# Mutating a nanobody against a Paenibacillus monooxygenase

A histidine, the second of an adjacent pair on a helix, is the landmark of this site on the antibiotic biosynthesis monooxygenase of Paenibacillus terrigena. The binder is a nanobody of 121 residues. Every structure and every change in binding described here is a prediction, and none has been measured.

The target sequence, possibly one domain of the protein: MIVVTNTIQIRKGHGESIAERFQNPKGVHHMPGFISMELWLTQNLEECDEIKVNTTWENREAFDGWVKSDSFKQSHGDRNKAQAERSENTADGSEEGPIILGNKISMHTVLFTVDAEPVKA

The starting nanobody: QVQLVESGGGSVQAGGSLRLSCAASGVVSRIKEMGWFRQAPGKQREFVAAIGVRDGVTYYADSVKGRFTITRDNAKNTMYLQMDSLKPEDTAVYYCNALVRETKYRLRQYWGQGTQVTVSS

Co-folded model of the target and the binder:
Amino acid sequence: MIVVTNTIQIRKGHGESIAERFQNPKGVHHMPGFISMELWLTQNLEECDEIKVNTTWENREAFDGWVKSDSFKQSHGDRNKAQAERSENTADGSEEGPIILGNKISMHTVLFTVDAEPVKA
Amino acid sequence: QVQLVESGGGSVQAGGSLRLSCAASGVVSRIKEMGWFRQAPGKQREFVAAIGVRDGVTYYADSVKGRFTITRDNAKNTMYLQMDSLKPEDTAVYYCNALVRETKYRLRQYWGQGTQVTVSS
């Protein structure tokens, strides 16, 4: 069982707007070997906003299958368009520039899990 | 939460048609998407089709596009899969699926028990 984390750095003030694009899954939940997805909004940042998109898979092959799928291409096509979007100066003098500043992918092997309660019988 | 009951499976000759039904009960007002998956013996379960409850947007696997049609009767909380031009490769157990918003922070998938579809040469 693996977790893949995509950490996305976002121009300050735009984190929640970008996060709404991930709140409903767009086909990742259809993929074989998909277990779960969580979207995290990072707290207490000063320089930028940040979200983390976590997907949990039965194995690496399941994740690789998603990366090759049309579902993945469609989702990342929309992200690529969002990545090209730019904020412009406003009447208040806000700086212009890209809204999505970058991302980093990390992969994690789940070694074990402890649940607070028994899983449903 | 949500219970799903499938019907309409059976045997048919190649080129024939079948219509699957899936009736949802329980907390149906929180269903966001309904869909069909299938599993042939010795193969992974694969996505077939899905429909968004509010927006009515449909998604199809490439292998069924143009032959299968997913629809939903909102008043009856029932989803249908019209399967036309059936091929032996469509032989599988077909599972109803529902994506349900359980809380502000949680979407969960629910599954039916499956119905057998057999397509003879």
């Amino acid at each position: 069982m693996i977790v893949v984390t995509n950490t996305i750095q976002i121009r300050k003030g735009h984190g929640e707007s970008i996060a709404e694009r991930f709140q409903n899954p767009k086909g990742v939940h259809h993929m074989p070997g998909f277990i779960s997805m969580e979207l995290w909004l990072t707290q207490n940042l000063e320089e930028c906003d940040e979200i983390k998109v976590n997907t949990t898979w039965e194995n690496r092959e399941a994740f690789d299958g998603w990366v090759k799928s049309d579902s993945f291409k469609q989702s990342h096509g929309d992200r690529n368009k969002a990545q090209a979007e730019r904020s412009e100066n406003t009447a208040d003098g806000s700086e212009e520039g890209p809204i999505i500043l970058g991302n980093k992918i990390s992969m994690h092997t789940v070694l074990f899990t402890v649940d607070a309660e028994p899983v449903k019988a | 939460q949500v219970q799903l009951v499938e019907s309409g499976g059976g045997s048919v000759q190649a080129g024939g048609s079948l219509r699957l039904s899936c009736a949802a009960s329980g907390v149906v007002s929180r269903i966001k998407e309904m869909g069909w998956f299938r599993q042939a013996p010795g193969k992974q379960r694969e996505f077939v089709a899905a429909i968004g409850v509010r927006d009515g947007v449909t998604y199809y696997a490439d292998s069924v596009k143009g032959r299968f049609t997913i629809t939903r009767d909102n008043a009856k909380n029932t989803m249908y899969l019209q399967m036309d031009s059936l091929k032996p490769e469509d032989t599988a157990v077909y599972y109803c699926n529902a994506l349900v918003r359980e809380t502000k922070y949680r979407l969960r998938q629910y599954w039916g028990q499956g119905t057998q579809v057999t397509v003879s040469s």

Residues are numbered sequentially along each chain, without an antibody numbering scheme. The landmark is the target's His30. The nanobody's framework residues Phe37 and Phe47 rest against it, while Glu33 in CDR1 hydrogen-bonds to both His29 and His30. From CDR3, Leu99 touches the target's Pro25 and His29, Leu107 touches Pro25, and Arg101 hydrogen-bonds to Asn24.

In each round, a script mutates the current lead, the best nanobody so far, and the variant is compared with it.

## Round 1: K32I, T103S and R106S

With K32I in CDR1 and T103S and R106S in CDR3, the nanobody is less likely to bind, by the model. None of the original residues holds a steady contact with the target, and the variant cannot be placed with confidence. Two positive charges disappear, but the contacts offer no explanation.

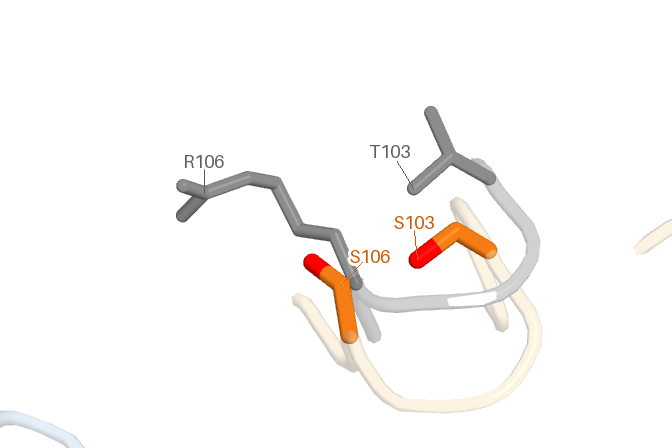
R106S and T103S are overlaid on the earlier pose, with old side chains gray, new ones orange, and no target residue (blue in these close-ups) near enough to draw. Each close-up shows one of several predicted models, with close polar atoms joined by dashes; the description keeps to bonds found in a majority of the models.

## Round 2: R101F

R101F, in CDR3, lowers the predicted likelihood of binding. Arginine hydrogen-bonds to the target's Asn24, whereas the variant has no reliable pose. The cost could come from losing that bond or from placing a rigid, hydrophobic ring beside polar residues; this round cannot tell which.

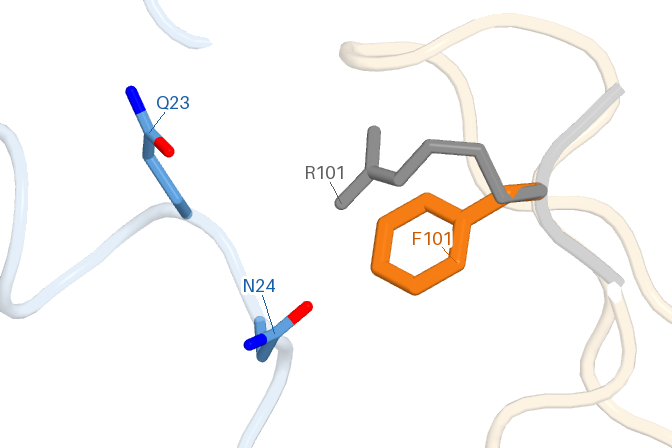
R101F is overlaid on the earlier pose beside the target's Gln23 and Asn24.

## Round 3: V28I, E102P and R106S

The model finds binding far less likely with V28I in CDR1 and E102P and R106S in CDR3. No lasting contact involves the replaced residues, and the variant's placement is uncertain. Proline restricts the backbone and might distort CDR3, though its effect is not isolated.

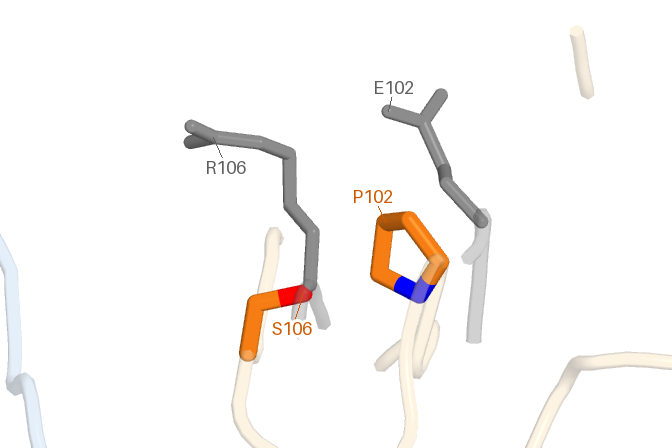
R106S and E102P are overlaid on the earlier pose, with no target residue close enough to appear.

## Round 4: L99K

L99K, at the base of CDR3, makes the nanobody much less likely to bind in the model. Leucine lies against the rings of the target's Pro25 and His29, and with lysine no dependable pose emerges. A charged group probably fits poorly in this partly covered spot, where it would have to shed water. The starting design remains the current lead.

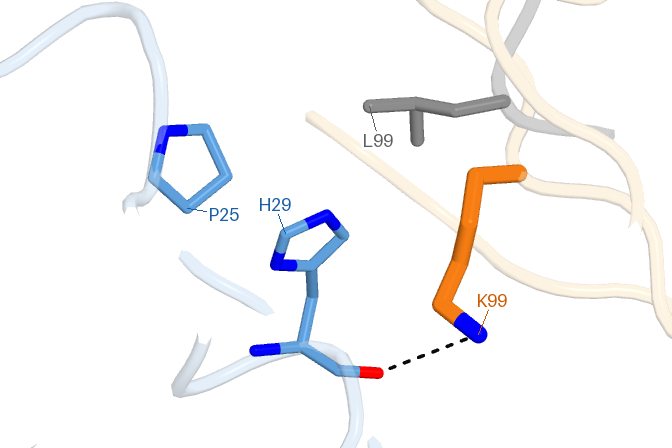
L99K is shown with the target's Pro25 and His29.

## Round 5: V28T, Y105W and L107I

Combining V28T in CDR1 with Y105W and L107I in CDR3 gives a nanobody that is more likely to bind, by the model. Tyr105 has no steady partner, but the tryptophan replacing it spreads across the target's Glu16, Ala19, Glu20 and Gln23. Its broad double ring suits a helix face made of a small alanine and the carbon stems of longer polar side chains.

Ile107 only grazes the target's Gln23, Asn24 and Pro25, where leucine rested on Pro25, and position 28 stays out of contact. Elsewhere, the nanobody's Arg101 gains packing and a backbone hydrogen bond at Gln23, Lys104 meets Glu20, and Leu99 loses His29. Tryptophan is a plausible source of the gain, but the mutations are not separated. All three enter the current lead.

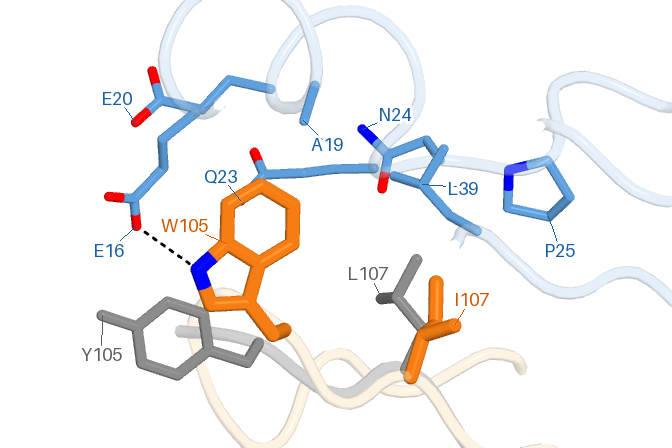
Y105W and L107I are shown with the old binder overlaid on the new pose, near target residues including Glu16, Ala19, Glu20, Gln23 and Pro25.

## Round 6: R108E

Reversing a CDR3 charge with R108E raises the modelled likelihood of binding. The arginine has no steady contact, while the glutamate settles against Ser36 on a target strand. The site carries several glutamates, so simple charge matching does not explain the result.

The wider interface shifts too. The nanobody's Gln44 trades a hydrogen bond to the target's Glu58 for packing on Pro32, Ala50 reaches His30, Leu99 exchanges Pro25 for His29, and Lys104 stops packing on Glu20. The benefit may come from this reseating. R108E is carried forward.

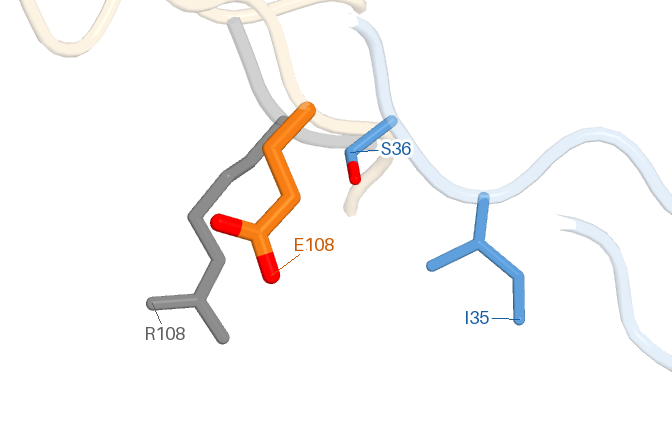
R108E is shown with the old binder overlaid on the new pose, beside the target's Ile35 and Ser36.

## Round 7: E33L, R101N and K104S

E33L in CDR1, together with R101N and K104S in CDR3, leaves predicted binding far less likely. In the current lead, Glu33 hydrogen-bonds to both target histidines, Arg101 bonds to Asn24 and the Gln23 backbone, and Lys104 forms a salt bridge with Glu20. The variant has no trustworthy pose. Leucine's side chain cannot accept hydrogen bonds and serine cannot form a salt bridge, so several losses may add up.

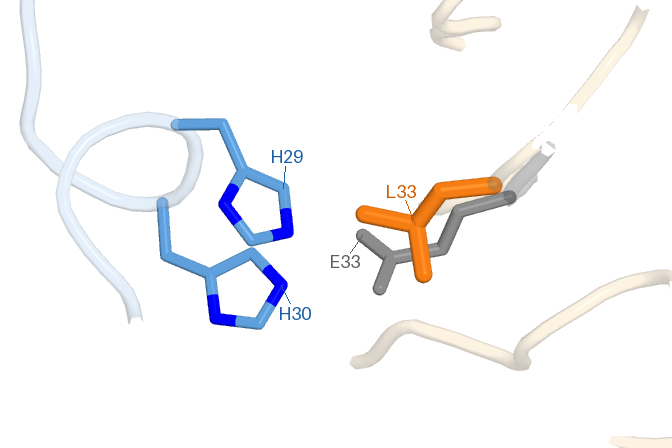
E33L is overlaid on the earlier pose beside the target's His29 and His30.

## Round 8: E102V and Q109M

By the model, the CDR3 pair E102V and Q109M makes binding more likely. Position 102 has no steady contact before or after. Met109 keeps the glutamine's packing on the target's Phe34 and its backbone-to-backbone hydrogen bond with Ile35, but gives up a bond to the His29 backbone. The nanobody's Ile107 also loses touch with Phe34.

The contacts therefore do not explain the gain. Methionine may be a better neighbour for an aromatic ring, or removing Glu102 may ease repulsion from an acidic surface. Both mutations join the current lead.

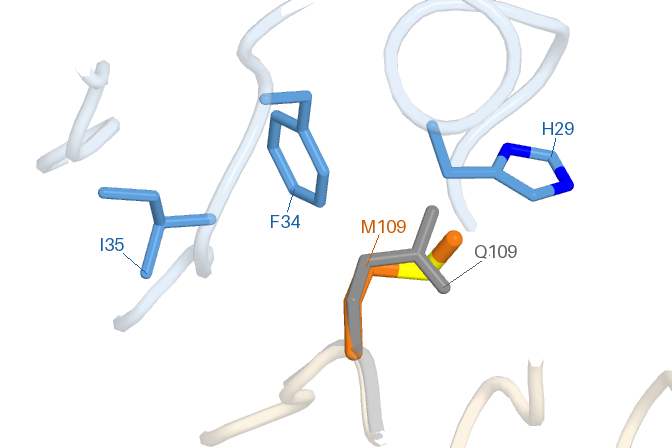
Q109M is shown with the target's His29, Phe34 and Ile35.

## Round 9: A50E, Y59W and R101E

The computed likelihood of binding falls sharply with A50E and Y59W in CDR2 and R101E in CDR3. Both CDR2 positions still press on the target's His30, and Glu50 adds hydrogen bonds to His29 and His30. However, the nanobody's Glu33 loses its own bond to His30, suggesting that the two glutamates compete.

Glu101 keeps none of arginine's contacts with the target's Gln23 and Asn24, although the backbone of Lys104 now bonds to Gln23. Crowding or added negative charge could be responsible. New hydrogen bonds alone do not make a better design.

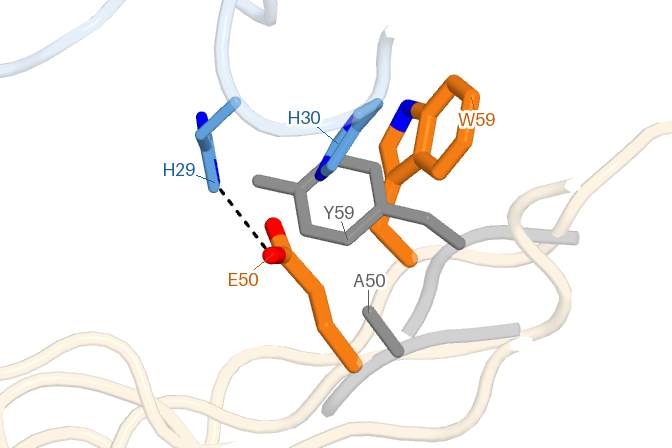
A50E and Y59W are shown with the target's His29 and His30.

## Round 10: I107N and M109Q

Mutating CDR3 with I107N and M109Q makes binding much less likely, according to the model. In the current lead, Ile107 sits against the target's Pro25 and Met37, and Met109 against Phe34. Their backbones bond to Met37 and Ile35 respectively, as neighbouring strands do in a sheet.

The variant cannot be confidently positioned. Polar amides probably cover this hydrophobic patch poorly. Earlier leads accommodate Gln109, which casts more suspicion on Asn107 without isolating it.

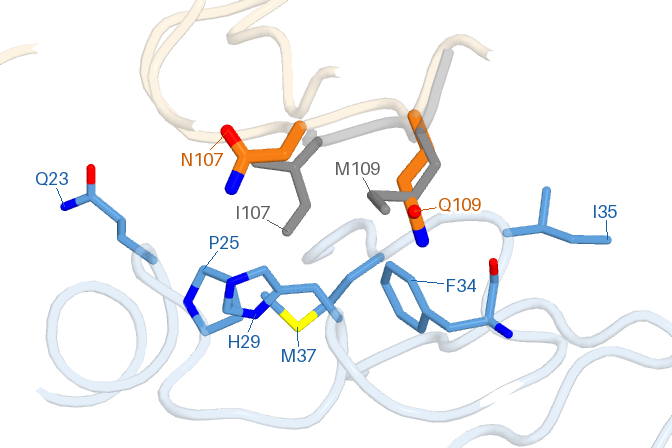
I107N and M109Q are overlaid on the earlier pose, near target residues including Pro25, Phe34, Ile35 and Met37.

## Round 11: A50L and W105F

A nanobody carrying A50L in CDR2 and W105F in CDR3 is far less likely to bind, by the model. Ala50 lies against the target's His30. Trp105 covers Glu16, Ala19, Glu20, Gln23 and Leu39, and pairs its backbone with Leu39. No convincing pose remains after the changes. Leucine may crowd the histidine, phenylalanine may cover too little of the helix, or both.

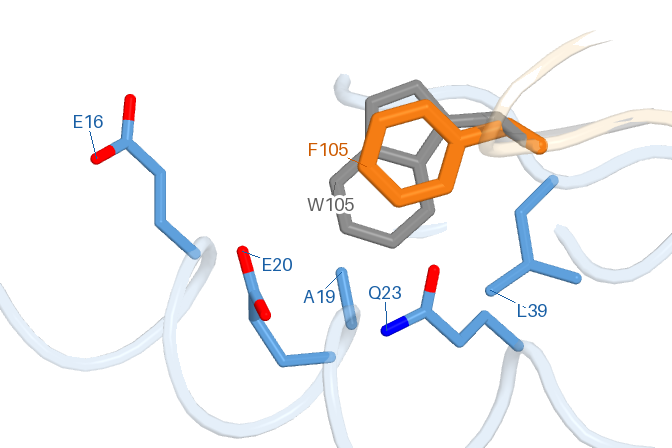
W105F is shown with the target's Glu16, Ala19, Glu20, Gln23 and Leu39.

## Round 12: R101F

Applied to the current lead, R101F again makes predicted binding less likely. Phenylalanine merely brushes the target's Gln23, where arginine packs and hydrogen-bonds to both that residue's backbone and Asn24. The nanobody's Trp105 also loses Glu16. New contacts from Lys104, Ile107 and Met109 to the target's Gln23, Phe34 and His29, respectively, do not compensate. The ring may be unsettling the loop.

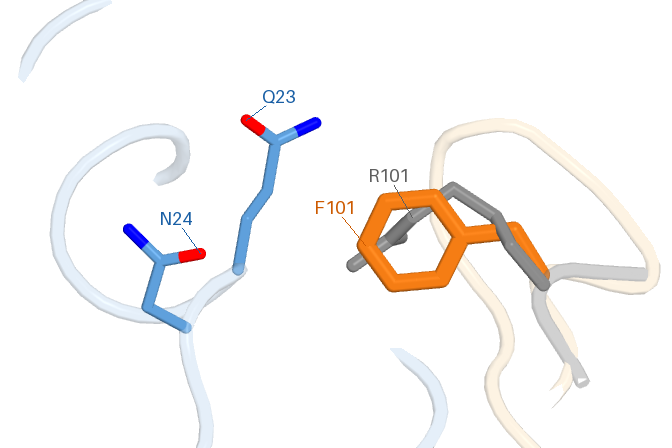
R101F is shown with the target's Gln23 and Asn24.

## Round 13: E33F, W105N and R106T

The model rates binding far less likely after E33F in CDR1 and W105N and R106T in CDR3. These mutations replace the glutamate that bonds to the target's histidines, the tryptophan covering its helix, and an arginine that now forms a salt bridge with its Glu38. The resulting pose is unreliable. None of the replacements offers equivalent chemistry, so any of them could contribute.

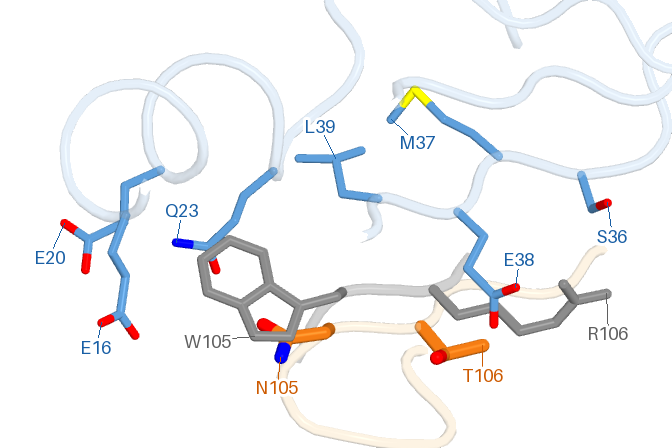
W105N and R106T are overlaid on the earlier pose, near target residues including Glu16, Glu20, Gln23, Glu38 and Leu39.

## Round 14: T103S

T103S leaves the nanobody about as likely to bind as the current lead, by the model. Neither side chain makes steady contact from this CDR3 position, and serine keeps the hydroxyl while dropping only a methyl group. This hints that the other mutations matter more in round 1, although the background differs. Thr103 stays.

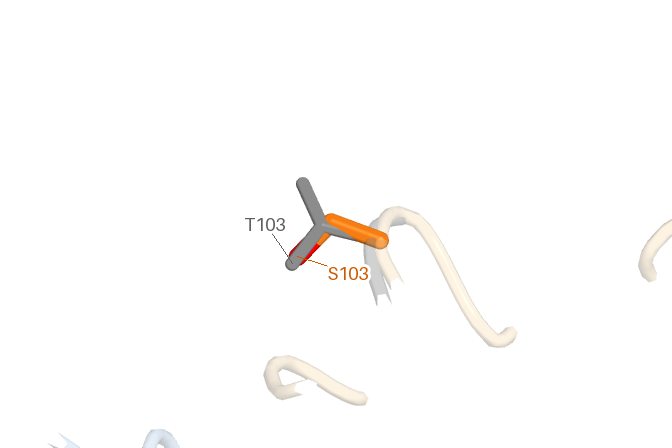
T103S is shown with no target residue close enough to draw.

## Round 15: R101S

With R101S, the predicted likelihood of binding is essentially unchanged. Serine keeps none of arginine's contacts with the target's Gln23 and Asn24, while the backbone of the nanobody's Lys104 picks up a bond to Gln23. Arginine's hydrogen bonds thus appear dispensable in this lead, and the penalty for R101F more plausibly reflects phenylalanine's bulk or hydrophobicity. The current lead keeps Arg101.

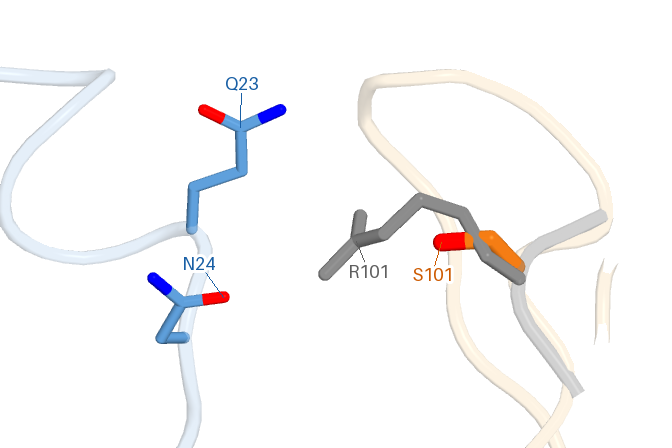
R101S is shown with the target's Gln23 and Asn24.

## Round 16: R106M

R106M, in CDR3, greatly reduces the modelled likelihood of binding. Arginine both lies along the target's Glu38 and forms a salt bridge with it; with methionine, the model finds no secure placement. Methionine is also long and flexible, so the missing positive charge is the likely cause. The unfavorable results with serine and threonine here are consistent, though those come with other mutations, and the starting design lacks this bridge.

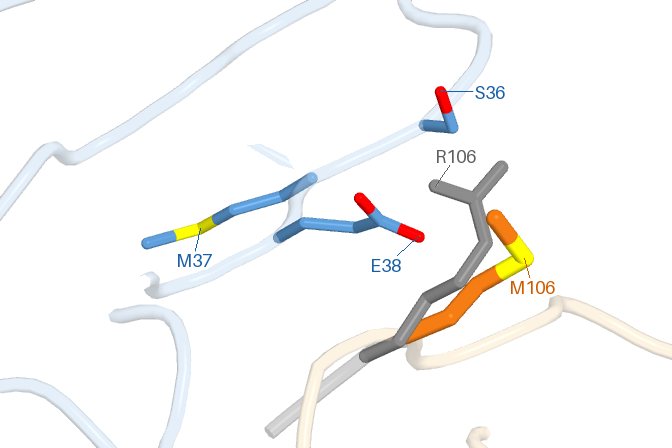
R106M is shown with the target's Ser36, Met37 and Glu38.

## What this target wants from a binder

The best design is the lead from round 8, carrying V28T, E102V, Y105W, L107I, R108E and Q109M. By the model it is far more likely to bind than the starting nanobody, and its interface is predicted with moderate confidence.

Its sequence is: QVQLVESGGGSVQAGGSLRLSCAASGVTSRIKEMGWFRQAPGKQREFVAAIGVRDGVTYYADSVKGRFTITRDNAKNTMYLQMDSLKPEDTAVYYCNALVRVTKWRIEMYWGQGTQVTVSS

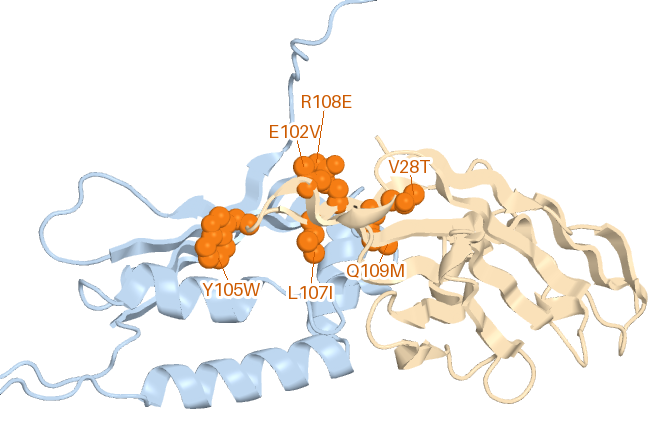
The whole final complex shows the target in pale blue and the nanobody in pale orange, with side chains that differ from the start as orange spheres.

The predictions favor a binder that surrounds the target's His30 with Phe37, Phe47, Tyr59 and a small Ala50, while Glu33 hydrogen-bonds to both histidines. Hydrophobic Leu99 covers the neighbouring Pro25 and His29.

They also favor a CDR3 that runs along the target's strand, with backbone bonds from positions 105, 107 and 109 to Leu39, Met37 and Ile35. The preferred side chains are a broad tryptophan at 105 against the helix, hydrophobic residues at 107 and 109, glutamate at 108 beside Ser36, and arginine at 106 facing Glu38. Lys104 adds a salt bridge to Glu20. Of these, only the choices at 106 and 108 are tested alone.

Serine is tolerated at 101 and 103. The clearest changes to avoid, by the model, are lysine at 99, phenylalanine at 101 and loss of the positive charge at 106. Combined mutations also caution against enlarging Ala50, replacing Glu33, shrinking Trp105 or making position 107 polar.